# A helical minibinder against the DNA repair protein RecO

This site on RecO, a DNA repair protein from the Patescibacteria group, poses a problem of mixed chemistry. Lysines and arginines are spread across its strands and helices, with acidic groups, asparagine amides and nonpolar side chains among them. A binder must cover the nonpolar surface while finding partners for the polar groups it takes out of water.

Target sequence, possibly one domain of the protein: MHHIYHTEGIILGSKNFGESGRYYSIFTRNLGMVYASAQGVRKMSSKLRFILQDFACVKIDLVQGKDFWRVTSASKGNILERLSKNPETFAVVSNIANLLKRLLAGIEPNETLFIDLINGLSVLETAQKEEDLRNIEAVIVLRILNNLGYIGGNEMLQSLVKSPFEPNLIFKASKSRKEVLRQINKALKETHL

Starting binder, 63 residues: MSEEDKEDLKKEKIKELAQLEFRLRAIEEQLDDADEEEKKELKKQYKAIFKEIKKLYNELFGN

Predicted starting complex, target first:
């Protein structure tokens, strides 16, 4: 009996797998970071190929296999559709994806981080100014590191990591940008990356 | 290596480059307010990261 898991996820990367499939790195709401194959997705007629694009937010059905997960179906989540339209926004998401793939090596659900990330990316998607993109990027990175336990106690930055991810947060981050970056640099050095 | 495999590899290198560029910018923005001991450590980190960026950039865009 195969149990089908239904969750939301964001595609962080993919590569070819076997003769006709692809292998996806997916950060999911309910299953943490999963690695899943999809058969036949490389065919030109496959709807899954166009749904499972890097940085797409998707609704996805998974079956747990012996060595890795298997995608049984997927559909667009109707959010975060513009992350790839702007090169500067794409660079920010690329940084965040690389960070997540490195830090979420162990499979453990982290719904709080997932929801927070989706909210941060939604704010990122609407930003117009490069300065705003850079401040949003720094706050997203800070909050990822904090959720995962890499940020020590720092009362100055408490509101940046505990508040809802809303546009006003970005103005506050801009006023503390140097301290935010210092804490990020310290944390990244201590993770040994 | 197939064209699809080359494109997948390029995408992964671009993600790595984006992270390194973020780290380099973070170091650059800290240098103005750093004391002499902090500057020494930051410049050491800067050189290491810059070397990695140059390598990736050449792999992605070099002839």
């Amino acid at each position: 009996m195969h149990h089908i898991y239904h969750t939301e996820g964001i595609i962080l990367g993919s590569k070819n797998f076997g003769e006709s499939g692809r292998y996806y790195s997916i950060f999911t709401r309910n299953l943490g970071m999963v690695y899943a194959s999809a058969q036949g997705v490389r065919k030109m007629s496959s709807k899954l190929r166009f749904i499972l694009q890097d940085f797409a937010c998707v609704k996805i059905d998974l079956v747990q296999g012996k060595d890795f997960w298997r995608v049984t179906s997927a559909s667009k989540g109707n959010i975060l559709e513009r992350l790839s339209k702007n090169p500067e926004t794409f660079a920010v998401v690329s940084n965040i994806a690389n960070l997540l793939k490195r830090l979420l090596a162990g499979i453990e659900p982290n719904e709080t981080l997932f929801i927070d990330l989706i909210n941060g990316l939604s704010v990122l998607e609407t930003a117009q100014k490069e300065e705003d993109l850079r401040n949003i990027e720094a706050v997203i990175v800070l909050r990822i590191l904090n959720n995962l336990g890499y940020i020590g106690g720092n009362e100055m930055l408490q509101s940046l990591v505990k508040s809802p991810f809303e546009p006003n947060l970005i103005f506050k981050a801009s006023k503390s940008r140097k301290e935010v970056l210092r804490q990020i640099n310290k944390a990244l050095k201590e993770t040994h990356l | 290596m197939s064209e699809e495999d080359k494109e997948d590899l390029k995408k992964e290198k671009i993600k790595e480059l984006a992270q390194l560029e973020f780290r380099l910018r973070a170091i650059e923005e800290q240098l103005d307010d750093a004391d002499e001991e902090e500057k020494k450590e930051l410049k050491k980190q800067y050189k290491a990261i810059f070397k990695e960026i140059k390598k990736l950039y050449n792999e992605l865009f070099g002839n």

All structures and outcomes described here are computed predictions, not experimental findings. The binder meets RecO mainly through its first helix. Each step makes one or more replacements in the parent, the best design up to that point.

Step 1. K15M+E38F+I49T is predicted to destabilize the complex, and the parent stays. In the binder's first helix, K15 forms a salt bridge with target D54 and a hydrogen bond to the backbone of target L12. Methionine keeps the packing against target F55 and S94 and adds A97, but makes neither polar contact, and the bridge from binder E12 to target K101 also disappears. These losses are the likely cost, although the two second-helix replacements, which have no lasting contact with RecO, may contribute.

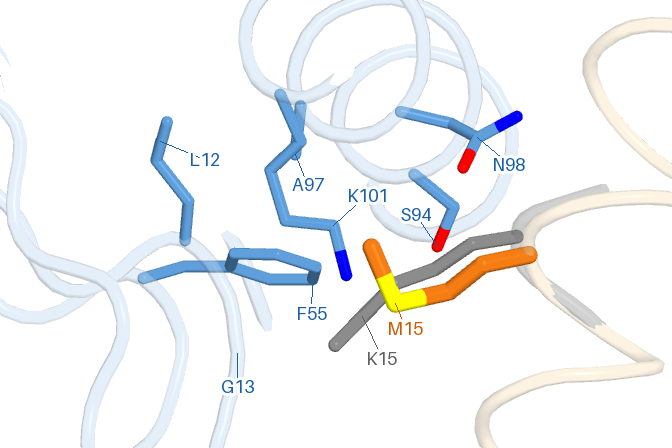
K15M near target L12, F55, S94 and A97, with the old side chain gray, the new one orange and target residues blue. Each close-up shows one of several predicted models, with close polar atoms joined by dashes; a bond that most other predictions lack is treated as absent in the text.

Step 2. E41D is predicted to stabilize the complex and is carried forward. Both acids form a salt bridge from the binder's second helix to target K189. Aspartate is shorter by a methylene and may give up less freedom on pairing, but the contacts themselves do not explain the gain.

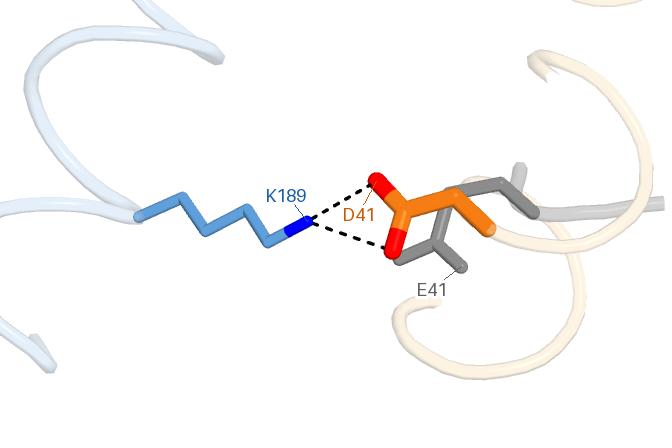
E41D beside target K189.

Step 3. With E12L, the prediction is a strongly destabilized complex, so the parent is retained. Binder E12, in the first helix, pairs with target K101 while lying near the like charge of target D54. Leucine removes both attraction and repulsion, and the binder can no longer be placed reliably. The salt bridge appears to outweigh the unfavorable neighbor.

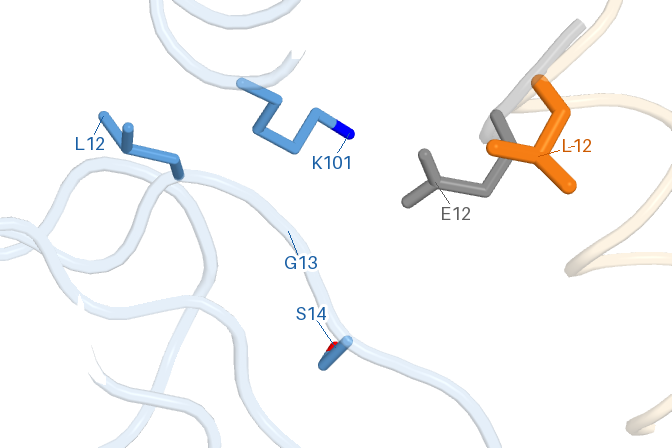
E12L near target L12, G13, S14 and K101.

Step 4. Q45Y is predicted to destabilize the complex and is set aside. Glutamine in the binder's second helix hydrogen-bonds to target N185, whereas tyrosine rests against target K189. New contacts appear elsewhere, including a salt bridge from binder R25 to target E137, yet they apparently fail to offset the lost bond or the ring's bulk.

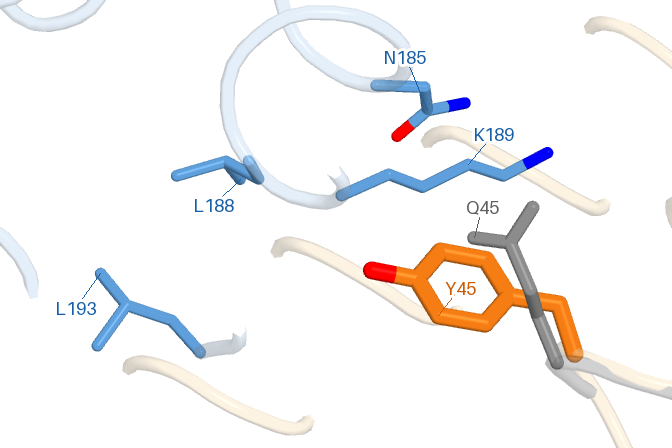
Q45Y among target N185, L188, K189 and L193.

Step 5. The replacement Q19S is predicted to stabilize the complex, giving a new parent. Glutamine, midway along the first helix, lies against target N98 and hydrogen-bonds to it. Serine preserves those interactions and adds hydrogen bonds to the side chain and backbone of target N95. A hydroxyl held close to the helix probably suits this close approach better than a long, flexible amide.

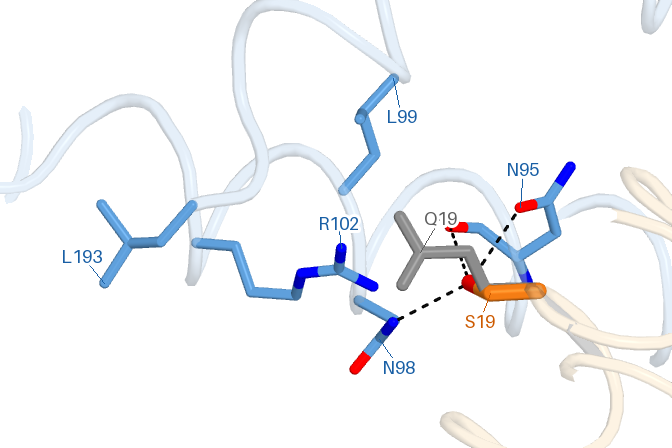
Q19S near target N95, N98 and R102.

Step 6. Together, D5M+E12P+A26I are predicted to destabilize the complex greatly, and none is kept. All lie in the first helix, and the binder shifts on RecO. M5 trades a hydrogen bond to target N16 for packing against target Y23 and F68, P12 loses the bridge to target K101, and I26 touches target L181 as alanine does. Binder E4 and D8 also lose polar contacts. Proline plausibly distorts the helix as well as removing a charge, but its share cannot be separated.

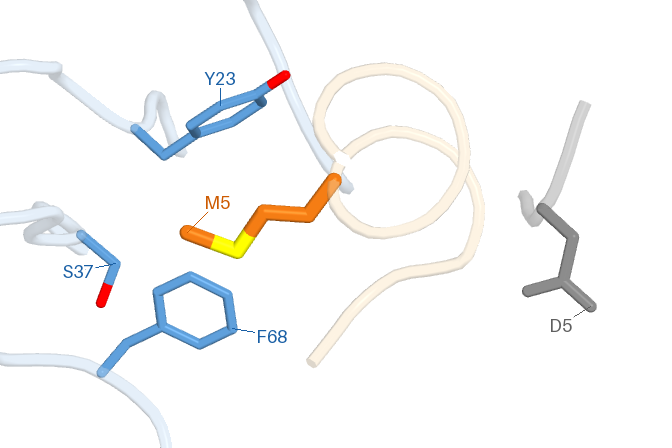
D5M near target Y23, S37 and F68, with the old binder laid onto the new pose.

Step 7. K15H+A18Q+L42N is predicted to destabilize the complex severely, leaving the parent in place. No dependable binding arrangement emerges. Histidine is shorter than lysine and mostly neutral, making it a poor partner for target D54. Glutamine may crowd the spot where first-helix A18 meets target S94 and N95. Binder L42, in the second helix, only grazes target N185, so any effect there may act through the binder's own fold.

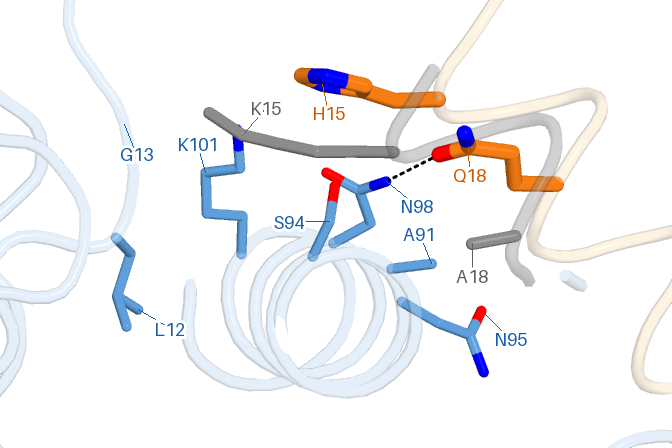
K15H and A18Q near target L12, S94, N95 and K101.

Step 8. E52K is predicted to leave stability essentially unchanged and is not adopted. Neither side chain at this second-helix position engages RecO consistently, which probably explains why even a charge reversal is tolerated.

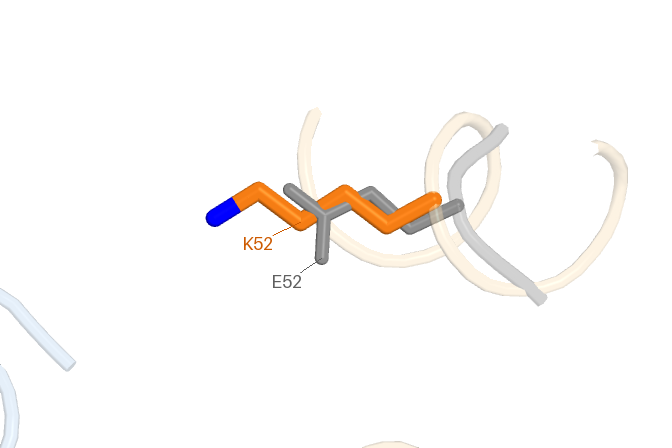
E52K, with no target residue close enough to be drawn.

Step 9. For E4Y+A18Q+F22D, a large destabilization is predicted, and the parent stands. Near the start of the first helix, binder E4 hydrogen-bonds to target N16 and pairs with target R42. Farther along, binder F22 nestles among target N95, E137, A138, V141 and I184. The variant has no well-defined placement. Aspartate would bring a negative charge to a partly nonpolar pocket that already has a glutamate, though losing the acid at position 4 and enlarging position 18 could also matter.

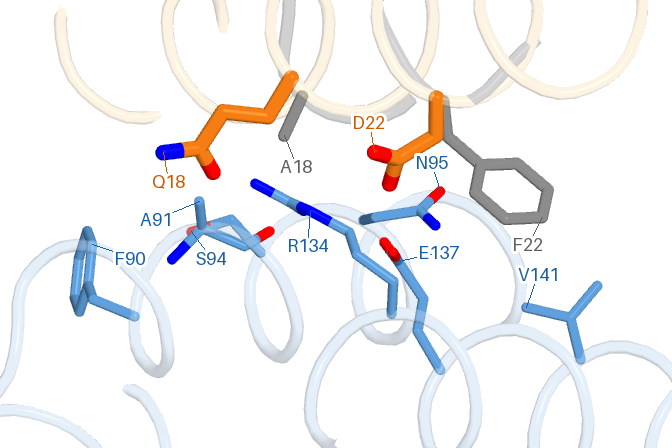
F22D and A18Q near target S94, N95, E137 and V141, with the variant laid onto the parent's pose.

Step 10. R23P is predicted to destabilize the complex sharply and is discarded. Binder R23 lies against target L188, and with proline the binding geometry becomes uncertain. Proline lacks the amide hydrogen needed within a helix, so disruption of the first helix may matter as much as the lost packing.

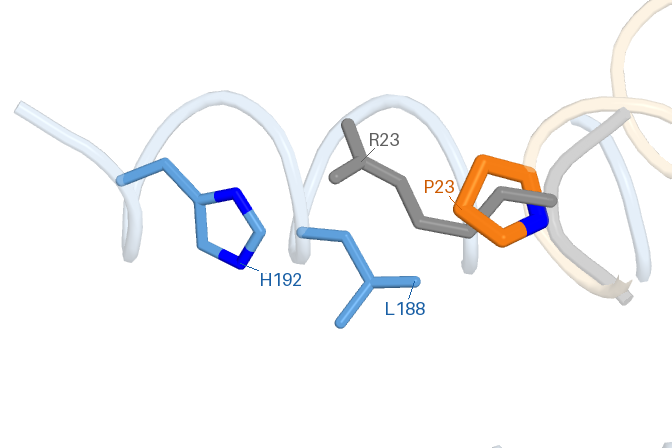
R23P near target L188 and H192, with the variant laid onto the parent's pose.

Step 11. Strong destabilization is predicted for F22Y, and phenylalanine stays. Tyrosine adds only a hydroxyl to the ring that sits against target A138, V141 and I184, yet the binder loses its well-defined placement. The pocket may lack room for that group or a partner to compensate for its burial. Made alone, this replacement shows how selective the position is in the predictions.

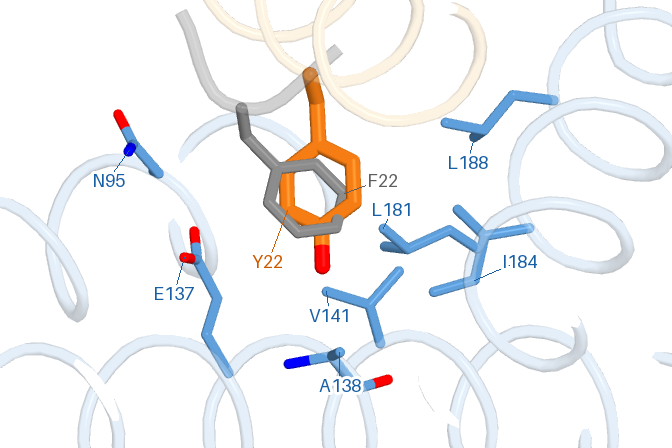
F22Y among target E137, A138, V141 and I184.

Step 12. I14L makes little difference to predicted stability, so the parent continues. Isoleucine in the first helix only brushes target F90, and leucine holds no persistent contact. Binder E4 gains packing with target N16 and a bridge to target R22, without evident net benefit. Position 14 seems peripheral, at least for an exchange between similar side chains.

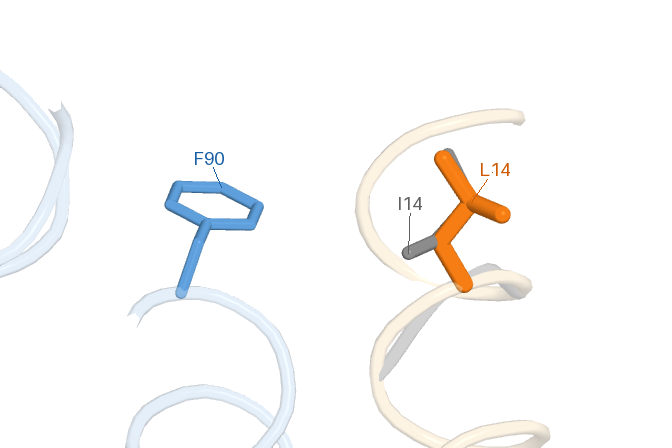
I14L beside target F90.

Step 13. I14N+K15N+E29K is predicted to destabilize the complex greatly and is dropped. The variant cannot be positioned with confidence. Asparagine at position 15 lacks the charge to pair with target D54. Binder E29, late in the first helix, bridges to target R177 and rests on target L181, so lysine there would turn attraction into repulsion. Either loss could be responsible, as could the new polarity at position 14.

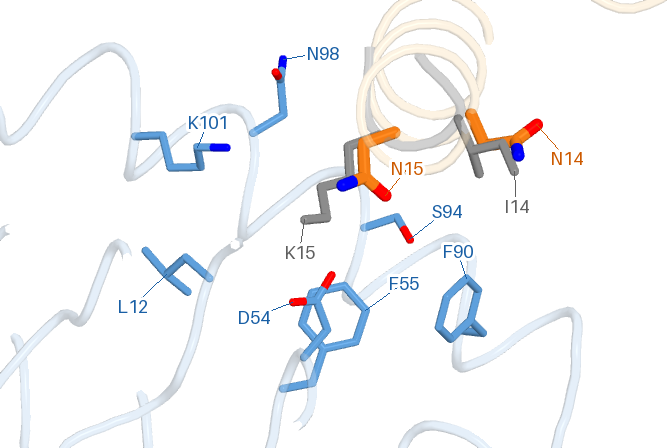
K15N and I14N near target D54, F55 and F90, with the variant laid onto the parent's pose.

Step 14. D8S is predicted to destabilize the complex severely, and aspartate is retained. From early in the first helix, binder D8 pairs with target R22, hydrogen-bonds to the backbone of target N16 and lies against target K15. Serine keeps only a glancing contact with that lysine, while binder E4 loses its links to target N16 and R42. The carboxylate thus appears to hold this end of the helix against the target's strands.

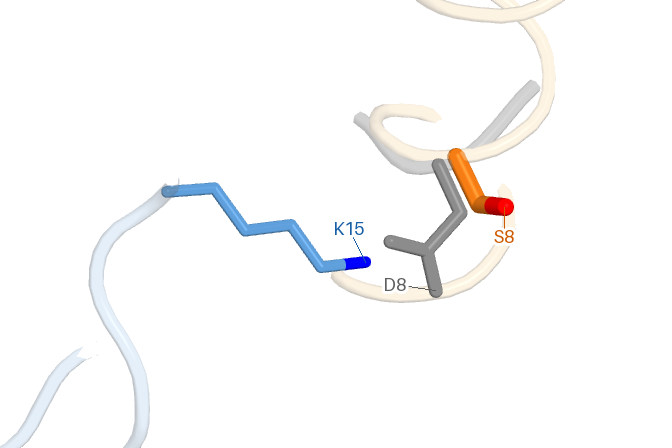
D8S beside target K15, with the old binder laid onto the new pose.

Step 15. The combination A18L+I27P+Q30E is predicted to destabilize the complex strongly and goes no further. In the parent, binder A18 fits against target S94 and N95, binder I27 skims target N185, and binder Q30 leans on target R182. No reliable arrangement is found for the variant. Crowding by leucine and a proline within the first helix are both reasonable explanations, and the effect of the glutamate remains unknown.

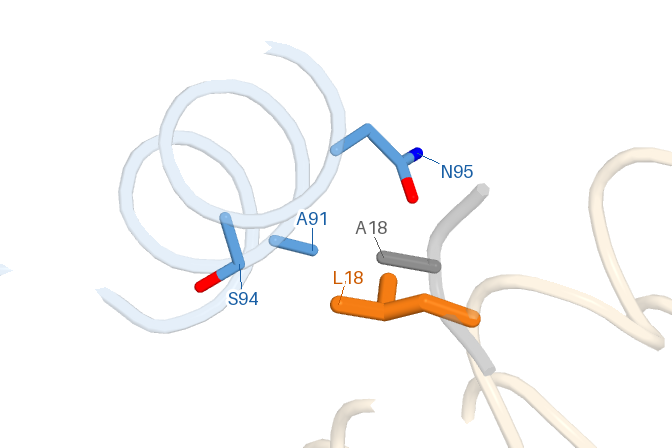
A18L near target A91, S94 and N95.

Step 16. Predicted stability is about the same with G62N, which is not taken up. This loop position near the binder's C-terminus makes no sustained contact with RecO as either residue, consistent with the neutral result.

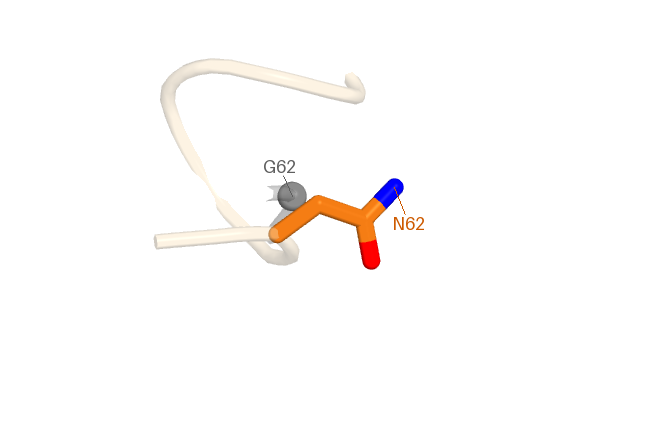
G62N, with no target residue near enough to be shown.

Step 17. L9I+Q30T+A34E is predicted to stabilize the complex, and all three replacements enter the parent. Near the end of the first helix, T30 keeps the contact with target R182, adds packing against target L181 and hydrogen-bonds to target N185. In the following loop, E34 forms a salt bridge with target R182, where alanine has no regular partner. Target N185 also gains a bond to the backbone of binder A26 and loses the one to binder Q45. Binder position 9 stays off the interface, so T30 and E34 are the likelier contributors, although no replacement is tested alone.

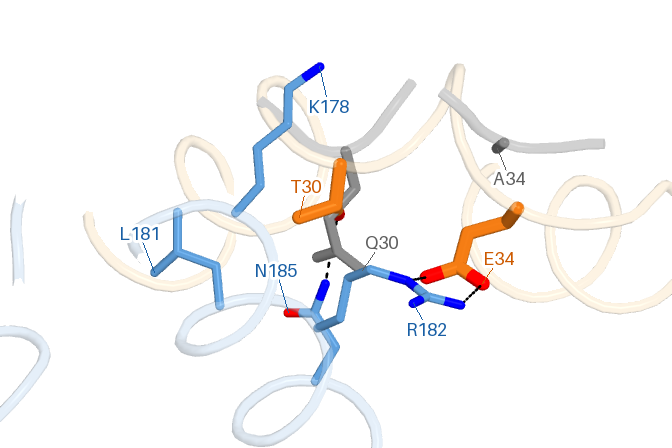
Q30T and A34E near target K178, L181, R182 and N185.

Step 18. K15I+F22W+T30A is predicted to destabilize the complex greatly, and the parent is kept. The binder's placement becomes uncertain. Isoleucine cannot reproduce lysine's polar contacts with target D54 and L12, tryptophan may overfill the pocket at target V141 and I184, and alanine lacks a hydroxyl for target N185. The loss cannot be assigned to any one of them.

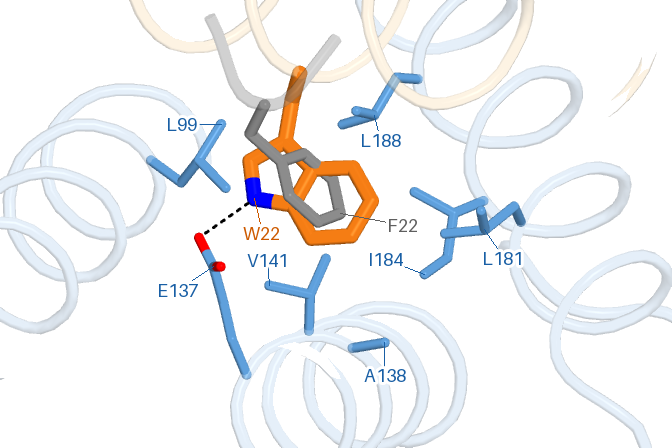
F22W among target E137, A138, V141 and I184.

The best design overall comes from step 17. It carries L9I+Q19S+Q30T+A34E+E41D and is predicted to form a far more stable complex than the starting binder, with a confidently modelled interface.

Final sequence: MSEEDKEDIKKEKIKELASLEFRLRAIEETLDDEDEEEKKDLKKQYKAIFKEIKKLYNELFGN

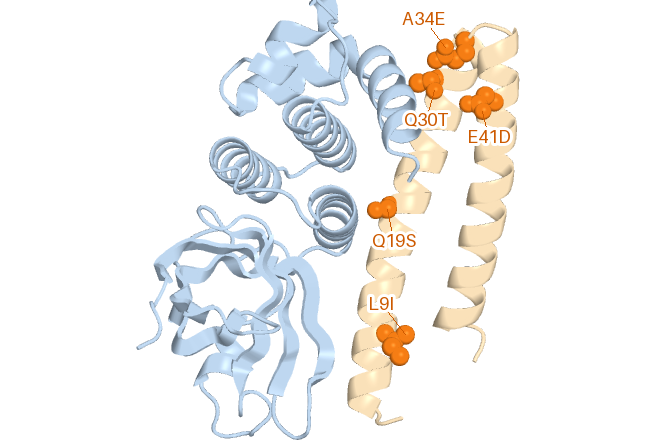
The whole final complex, with the target pale blue, the binder pale orange and side chains that differ from the start as orange spheres.

The predictions favor an unbroken helix with a closely fitted center and charged partners on either side. At the center, they favor phenylalanine at binder position 22, against target A138, V141 and I184, and serine at 19, bonded to target N95 and N98. Toward the N-terminus, they favor acids at binder positions 8 and 12 for target R22 and K101. Lysine at 15, paired with target D54, and a small residue at 18 also appear preferred, though that evidence comes from combined replacements.

At the other end, the favored design offers binder E29, D33, E34 and D41 to target R177, K178, R182 and K189, respectively, and binder T30 to target N185. Of these, only the preference for aspartate over glutamate at 41 is isolated. The predictions argue against tyrosine at binder position 22 or 45 and against removing the acid at 8 or 12. They also disfavor proline within the first helix and, less directly, added bulk at 18 or the loss of lysine at 15.